# Reshaping a Small Binder Against a Peptidyl-Prolyl Isomerase

The target is a peptidyl-prolyl cis-trans isomerase from Opisthokonta, an enzyme that speeds the flipping of peptide bonds that precede proline. The sequence used here may be one domain of it.

Target sequence: MTNPKVFLDMSANGLKLGRIVIELRADVVPKTAENFRALCVGTKSLSFKGSRFHRIIPGFMCQGGVSDDVYVAADFADENFKLKHLGPGIVSMANAGRNTNGSQFFICTAATPWLDGKHVVFGQVIEGYDVVQSMEKRGSARGQVNCRVLIDDCGELKDEEAPSQEAGDKENKTSDQ

The binder is a 76-residue minibinder.

Starting binder sequence: MTEEQKEKKKEIIKKIYDLSKISLEELYKRKFRPHVLPLIVREDDNGLYVKLEGERFYLDDEFYDAFEEYLKEELQ

Structure prediction before any mutation:
């Protein structure tokens, strides 16, 4: 089994910034990883699609997830603190104290070791960190975001591992060999 | 902002800080910025807020000014 990979397609006031791909550490925090994966795949009432990064502090992190009257899943427990806030690209859960994980998360733009043991790390940006840096520029010291930084689309990237078998997607259908 | 309003905001900031359980020494060792915590922040037509005990506390400039003053007082 491989860890899930999800994507976030980002824009700033309609300008496409590109795609972020995040590896979810289901091998360490399966419940937390599944919560994030499910919000990326989404349902009609519960999805990151169309949501914004509402708090961005350059040199620290970019924070997103469902930020107001949108319905979200009930809070869930801090699964564990085995993964640490080691540096840029770490993805971790925002919270309101112990065992209050919901939908809000942050992508680090620096090491944030003071958050270790207090916020559950569950992922790592593996592609598109330059997109994260572009988002970072839209923030401010107090976290106000100068424009609408939106997740235009999101989902899970399919893998050719155990359950999936398609080889070349739609490539040369003529390779009868 | 009155002195009474400043004291009220400091009390709220103390509650938010206590909720995060981050030590003041850890914050002091950091450079200038990471005193702001990745708490759950919500949004309505009036702006961004944190919710404490069913009430909304807006993260406006006065809040952040009071927060920085609180940290200075606690860190000497």
């Amino acid at each position: 089994m491989t860890n899930p990979k999800v994507f976030l397609d980002m824009s700033a006031n309609g300008l496409k910034l590109g795609r972020i791909v995040i590896e979810l550490r289901a091998d360490v925090v399966p419940k937390t990883a599944e919560n994030f994966r499910a919000l990326c795949v989404g349902t009609k009432s519960l999805s990151f699609k169309g949501s914004r990064f509402h708090r961005i502090i350059p040199g620290f992190m970019c924070q997103g997830g469902v930020s107001d009257d949108v319905y979200v899943a009930a809070d869930f427990a801090d699964e564990n603190f085995k993964l640490k806030h080691l540096g840029p690209g770490i993805v971790s859960m925002a919270n309101a104290g112990r065992n209050t994980n919901g939908s809000q998360f942050f992508i680090c733009t620096a090491a944030t070791p003071w958050l270790d043991g207090k916020h559950v790390v569950f992922g790592q940006v593996i592609e598109g960190y330059d997109v994260v840096q572009s988002m970072e520029k839209r923030g401010s010291a107090r976290g106000q975001v100068n424009c609408r930084v939106l997740i235009d689309d999101c989902g899970e990237l399919k893998d050719e591992e155990a359950p999936s078998q398609e080889a070349g997607d739609k490539e040369n259908k003529t390779s009868d060999q | 902002m009155t002195e009474e309003q400043k004291e009220k905001k400091k009390e709220i900031i103390k509650k938010i800080y206590d909720l995060s359980k981050i030590s003041l020494e850890e914050l002091y060792k950091r450079k200038f910025r990471p005193h702001v915590l990745p708490l759950i922040v919500r949004e309505d037509d009036n702006g961004l807020y944190v919710k404490l005990e069913g009430e909304r506390f807006y993260l406006d400039d006065e809040f952040y000014d009071a927060f920085e003053e609180y940290l200075k007082e606690e860190l000497q």

Nothing described here has been made or tested in a laboratory: the structures and the effects on binding are all computed.

The target's site mixes greasy and polar surface. F60, F106, W114 and L115 offer hydrophobic contacts, N95 and R55 offer hydrogen bonds, and R52 and R142 carry positive charge. The starting binder meets this surface largely through a loop, residues 36 to 43, with helix 3 reaching R142 from the side. This is the first working design, and each step below mutates whichever design is current.

## Step 1: L37→P, R42→K and E43→R

All three mutations fall in the binder's central loop. L37 makes a backbone hydrogen bond to target R55. R42 packs against S67, while E43 forms a salt bridge with R52 and pairs backbone to backbone with S67.

Seemingly, the triple variant's predicted affinity for the target is far lower than that of the working design, which stays unchanged. The model finds no placement it trusts, so there are no new contacts to read. Proline's stiff ring may disturb the loop, but nothing here separates the three mutations.

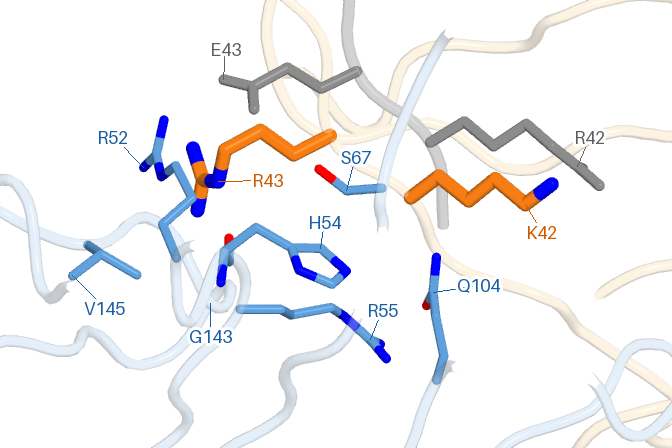
R42→K and E43→R laid onto the earlier design's pose, with the old side chains gray, the new ones orange and target residues such as R52, R55 and S67 blue. Dashes in these pictures mark polar contacts in a single prediction; the text goes by what most predictions agree on, which may be fewer bonds.

## Step 2: P38→G and L48→F

P38 sits mid-loop, packing on target F106, L115 and H119 and pairing its backbone with N95. L48, in a later loop, packs on H54. Glycine removes a side chain, while phenylalanine enlarges one.

When P38→G and L48→F are introduced together, the complex with the target is predicted to be weaker, so the working design is kept. Again the model settles on no reliable pose. Without contacts to compare, the cause could lie with either mutation or with the pair.

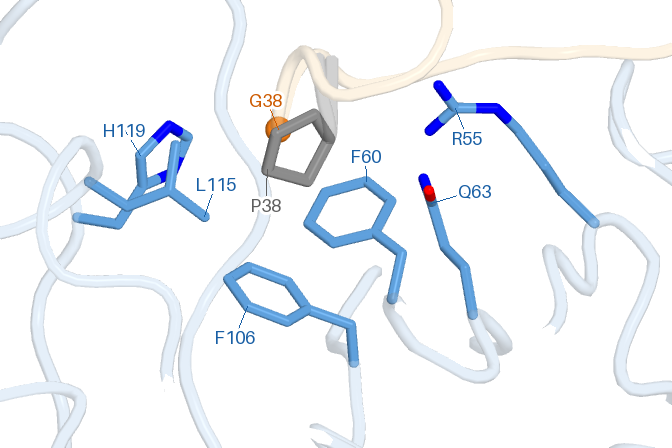
P38→G, shown with target residues including F60, F106, L115 and H119.

## Step 3: L37→F and P38→G

The same glycine now comes with a different partner. L37 contributes its backbone hydrogen bond to target R55, and P38 has the contacts described in step 2.

L37→F with P38→G, applied to this binder, is predicted to yield a tighter binder of the target, and it becomes the working design. F37 keeps the backbone bond and also packs on R55. G38 keeps its pairing with N95 but loses the side-chain contacts. Elsewhere, E26 and V36 now pack on W114, and R42 packs on D68, while L19 loses G97. The broad aromatic ring probably helps by covering R55, though the two mutations are not separated.

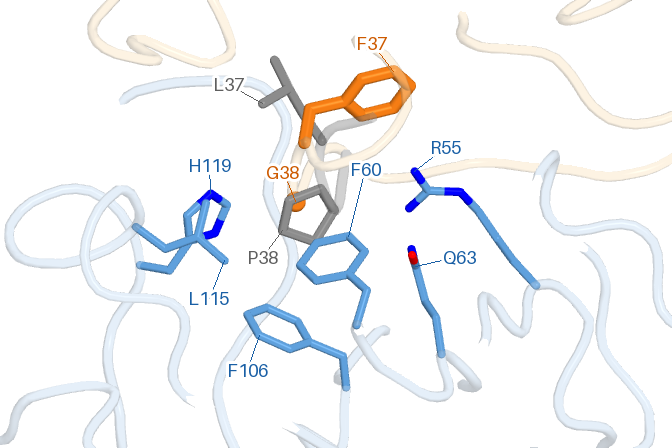
L37→F and P38→G, shown with target residues including R55, F60, F106 and L115.

## Step 4: K51→L

K51 lies on the binder's first strand and has no steady contact with the target. The mutation trades a positive charge for a greasy side chain.

Seemingly, the K51→L variant's predicted affinity for the target is higher than that of the working design, so L51 is carried forward. L51 does not touch the target either. At a distance, E43 regains its backbone pairing with S67, while R42 loses its packing and salt bridge with D68. These mixed shifts do not explain the gain.

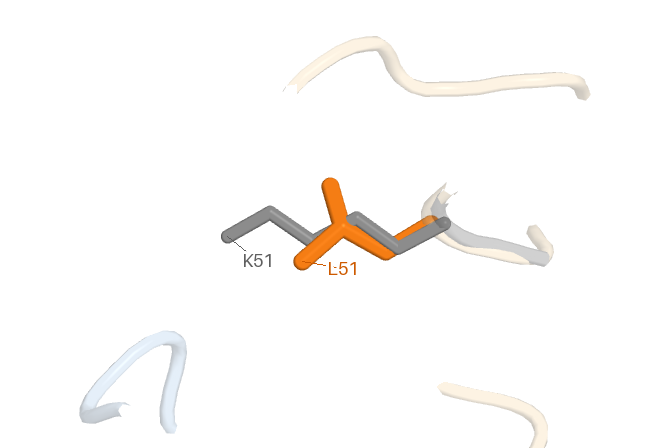
K51→L, with no target residue close enough to be drawn.

## Step 5: D61→E

D61, on helix 3, forms a salt bridge with target R142. Glutamate keeps the negative charge on a slightly longer side chain.

When D61→E is introduced, the complex with the target is predicted to be about the same, and the working design keeps D61. E61 only grazes R142 in the model. The preserved charge may be why so little changes.

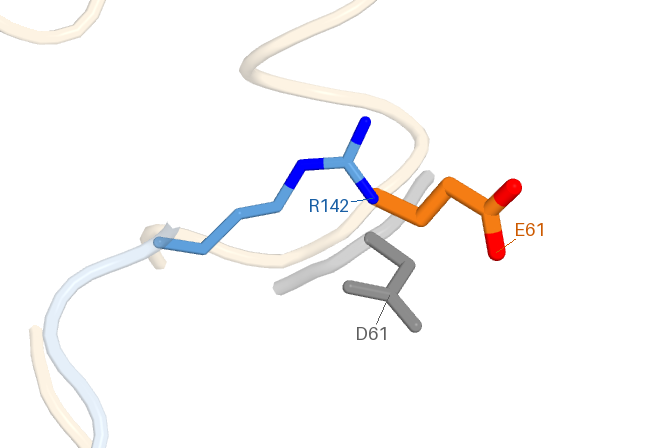
D61→E, shown beside target residue R142.

## Step 6: S20→N

S20 is near the end of helix 1 and has no steady contact with the target. Asparagine is larger and still polar.

S20→N, applied to this binder, is predicted to yield a looser binder of the target, so S20 stays. N20 lightly touches L115, K118 and H119, while E26 loses its packing on W114. That loss may contribute, but the contacts leave most of the result unexplained.

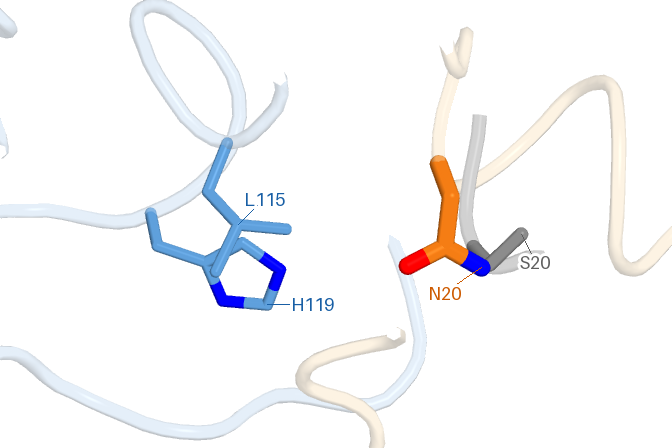
S20→N, shown with target residues L115 and H119.

## Step 7: K21→R and H35→M

K21, in the loop after helix 1, packs on target K118 and makes a backbone hydrogen bond to it. H35, just before the central loop, makes a backbone hydrogen bond to R55.

Seemingly, the double variant's predicted affinity for the target is higher than that of the working design, and both mutations are carried forward. R21 packs on R98 as well as K118, and its side chain bonds to K118's backbone, despite sitting near R98's like charge. M35 keeps the backbone bond to R55. Meanwhile V41 loses its packing on H54, and D65 its salt bridge with R142. Arginine's larger head group may account for the wider contact, but credit remains shared.

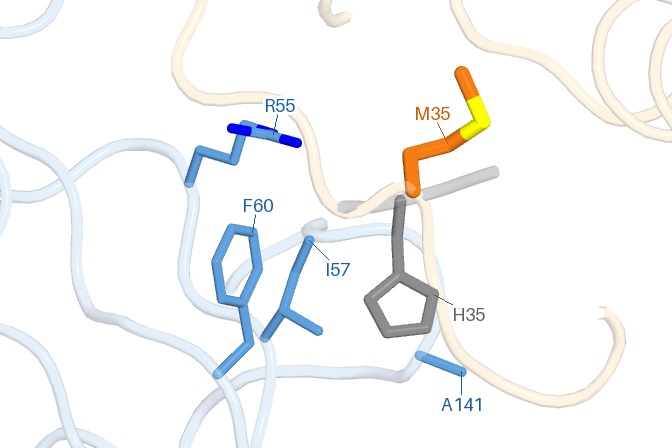
H35→M, shown with target residues R55, I57, F60 and A141.

## Step 8: S20→R, V36→T and L39→Q

S20 lightly touches target K118. V36 packs on F60 and W114 and makes a backbone hydrogen bond to W114, while L39 makes one to Q63. The mutations add a positive charge at position 20 and polarity at the other two.

When these three mutations are introduced, the complex with the target is predicted to be much weaker, and the working design stands. The model offers no trustworthy pose. Threonine's polarity may suit F60 and W114 less well than valine, but the three effects cannot be separated.

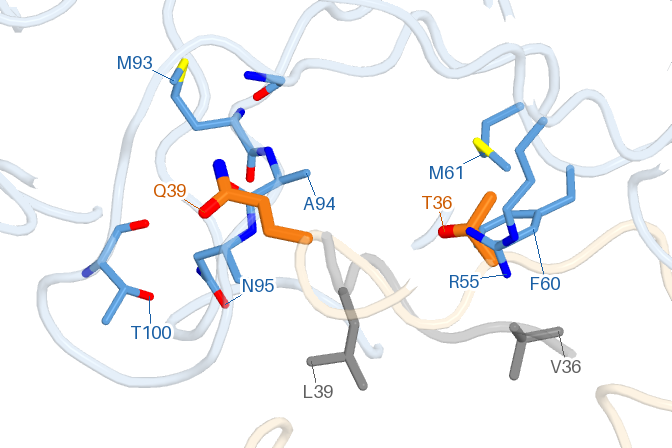
V36→T and L39→Q laid onto the earlier design's pose, with target residues including F60, M61, N95 and Q104.

## Step 9: E43→K

E43 forms a salt bridge with target R52. Lysine reverses the charge there.

E43→K, applied to this binder, is predicted to yield a binder roughly equivalent to the working design, which keeps E43. K43 sits near R52 with a like charge. The salt bridge therefore probably contributes little overall, and charge reversal here may not be what undid step 1.

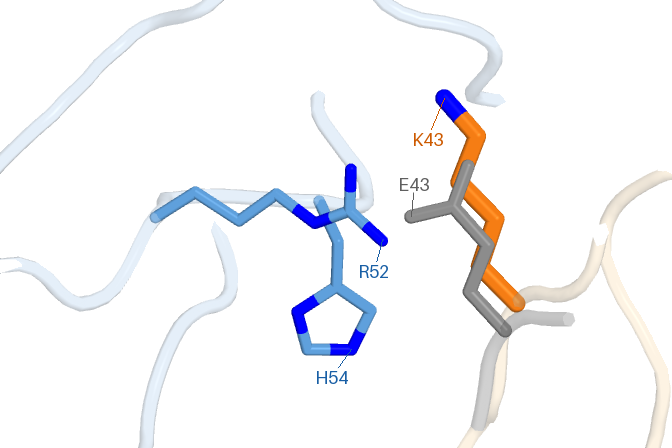
E43→K, shown with target residues R52 and H54.

## Step 10: K10→F, P34→I and G38→M

K10, on helix 1, and P34, in a loop, have no steady contact with the target. G38 has only its backbone pairing with N95.

Seemingly, the triple variant's predicted affinity for the target is higher than that of the working design, so all three mutations are carried forward. M38 packs on F60, M61, Q63, F106, L115 and H119 while keeping the N95 pairing. I34 brushes I57 and A141, and F10 touches nothing. F32 gains W114, V41 regains H54 and D65 regains R142, while E26 and R30 lose W114. M38's greasy side chain plausibly suits its hydrophobic neighbors, though its share of the gain is not isolated.

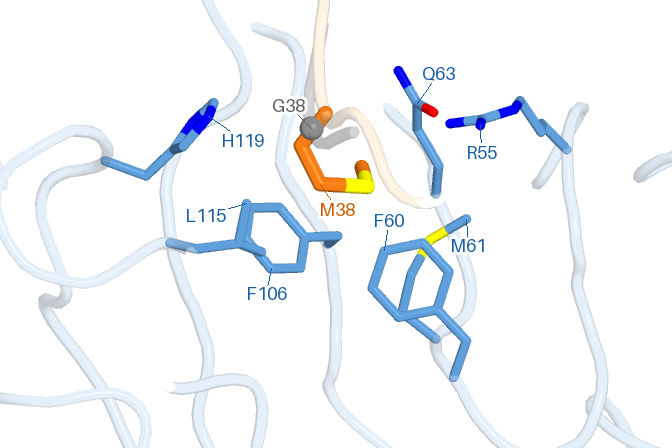
G38→M, shown with target residues including F60, M61, F106 and L115.

## Step 11: I22→W

I22, in the loop after helix 1, packs on target W114. Tryptophan is aromatic and much larger.

When I22→W is introduced, the complex with the target is predicted to be weaker, so I22 stays. W22 keeps W114 and adds K118, so the contacts alone do not explain the loss. The extra bulk may cost something they do not show.

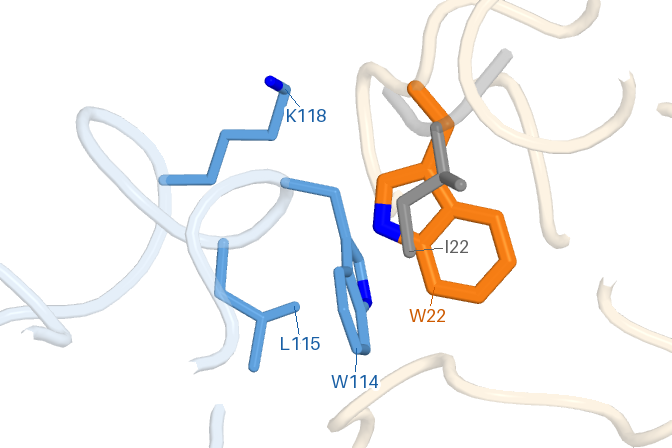
I22→W, shown with target residues W114, L115 and K118.

## Step 12: R21→K, M38→G and I40→V

R21 packs on target R98 and K118. M38 has its broad set of contacts and the N95 pairing. I40 packs on A94, N95 and Q104, and also pairs its backbone with N95.

This triple mutation, applied to this binder, is predicted to yield a much looser binder of the target, and the working design is retained. K21 reaches only K118, and G38 keeps only the N95 pairing. V40 preserves every contact of I40. Losing the greasy side chain at 38 is a likely contributor, but not a proven one.

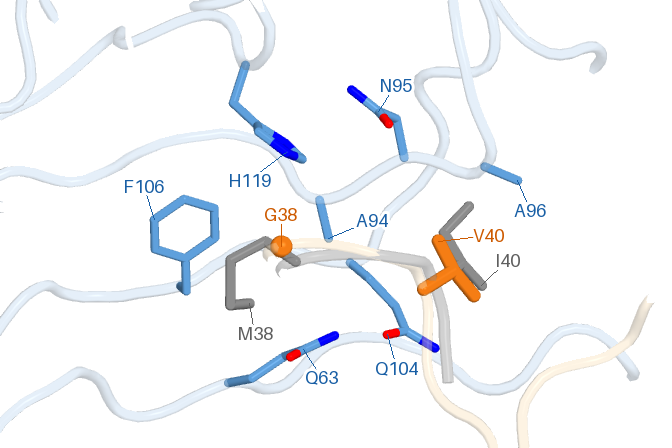
M38→G and I40→V, shown with target residues including A94, N95, Q104 and F106.

## Step 13: M38→Y and V41→H

M38 is as described in step 10. V41 packs on target H54 and R55 and makes backbone hydrogen bonds to H54 and Q104.

Seemingly, the double variant's predicted affinity for the target is far lower than that of the working design, which remains in place. Y38 still packs on F60, M61, F106, L115 and H119, but loses Q63 and the N95 pairing. H41 makes a side-chain hydrogen bond to R55 and packs on it, but loses both H54 contacts. R30 gains W114, while L19 loses G97, F32 loses W114 and M35 loses its R55 bond. Tyrosine's rigid bulk may fit less well than methionine, though H41 could matter too.

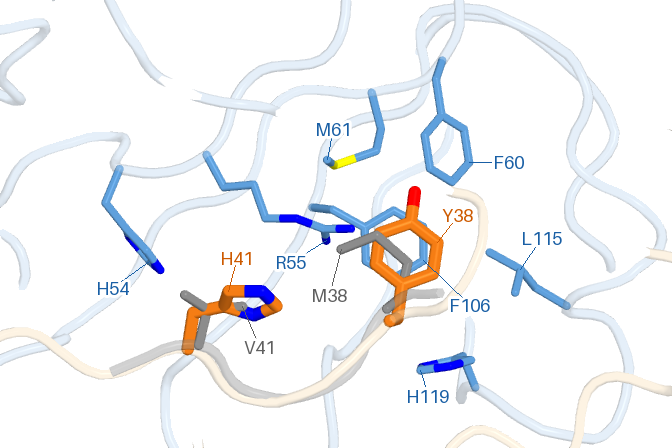
M38→Y and V41→H, shown with target residues including H54, R55, F60 and F106.

## Step 14: F37→Q and D61→H

F37 packs on target R55 and makes a backbone hydrogen bond to it. D61 forms its salt bridge with R142.

When F37→Q and D61→H are introduced, the complex with the target is predicted to be much weaker, so neither is kept. Q37 retains the backbone bond and gains a side-chain bond to W114, but no longer packs on R55. H61 hydrogen-bonds to R142 in place of the salt bridge. E26 and R30 gain W114, while L19 loses A96 and G97, and M35 loses R55. Losing the aromatic ring may hurt, but the two mutations remain entangled.

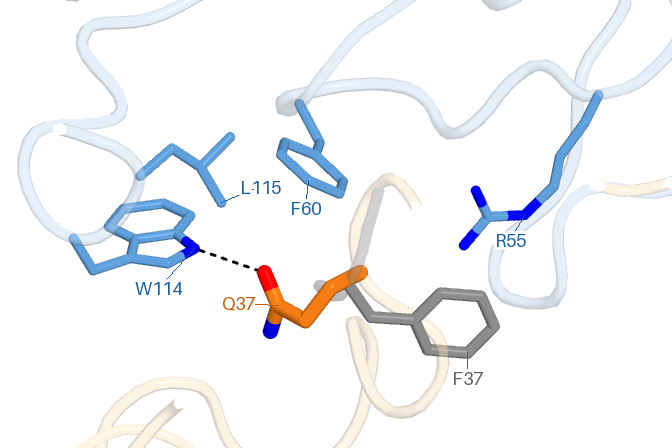
F37→Q, shown with target residues R55, F60, W114 and L115.

## Step 15: R21→K and M38→G

This pair repeats step 12 without the change at position 40. R21 packs on target R98 and K118, and M38 holds its hydrophobic contacts and the N95 pairing.

R21→K with M38→G, applied to this binder, is predicted to yield a much looser binder of the target, and the working design is unchanged. K21 keeps only K118, G38 only N95, and E26 gains W114. The large loss therefore does not require I40→V. The lost greasy contacts at 38 remain the likelier reason, with R21's share unknown.

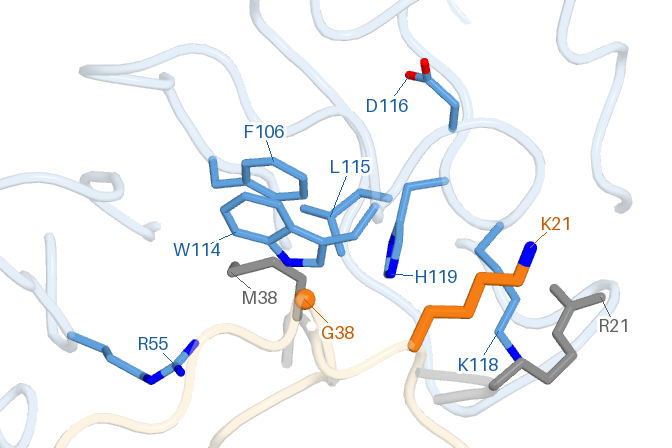
R21→K and M38→G, shown with target residues including R55, F106, L115 and K118.

## Step 16: M38→E, D65→E and E68→R

M38 again has its broad contacts and the N95 pairing. D65 and E68, both on helix 3, form salt bridges with target R142.

Seemingly, the triple variant's predicted affinity for the target is far lower than that of the working design, which is kept. The model gives no dependable pose. A negative charge at 38 probably sits poorly among F60, F106 and L115, but the helix 3 mutations may share the blame.

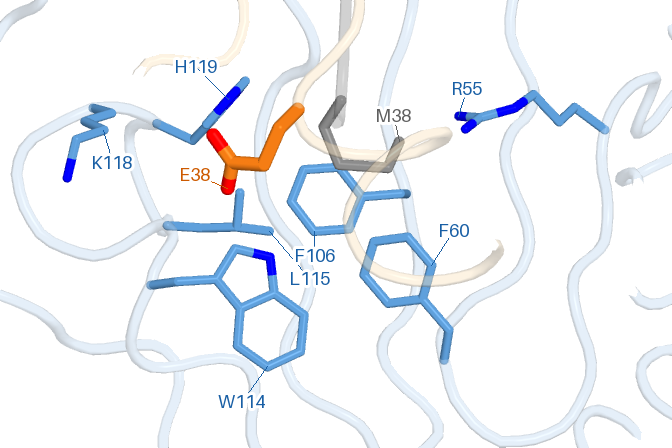
M38→E laid onto the earlier design's pose, with target residues including F60, F106, L115 and H119.

## The final design

The best design overall is the one formed in step 10. It is predicted to bind far more tightly than the start, and it carries K10→F, K21→R, P34→I, H35→M, L37→F, P38→M and K51→L.

Final binder sequence: MTEEQKEKKFEIIKKIYDLSRISLEELYKRKFRIMVFMLIVREDDNGLYVLLEGERFYLDDEFYDAFEEYLKEELQ

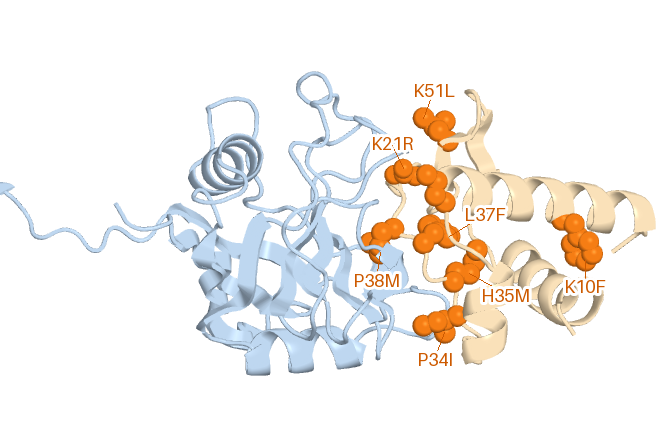
The whole final complex, with the target pale blue, the binder pale orange and the side chains that differ from the start as orange spheres.

## What this target wants from a binder

The predictions favor a greasy central loop that also keeps its backbone bonds. At position 38, methionine covers F60, F106 and L115 while pairing with N95. Glycine was tolerated beside the new F37, but replacing M38 with glycine, tyrosine or glutamate always accompanied a large predicted loss, though never as a lone mutation. At 37, phenylalanine over R55 is favored, while proline and glutamine appear only in combinations that fared much worse.

Around W114, the predictions favor medium-sized hydrophobic residues: isoleucine at 22, where tryptophan alone did worse, and valine at 36, where threonine was tried only in company. At 21, arginine reaching R98 and K118 looks preferable to lysine, though this was never tested alone. Serine at 20 is better left small, since asparagine alone weakened the prediction.

Near R142, negative charge on helix 3 seems suitable, and aspartate and glutamate are nearly interchangeable at 61. The salt bridge from 43 to R52 appears dispensable. Finally, leucine at 51 helped without touching the target, a reminder that a contact map does not explain every predicted gain.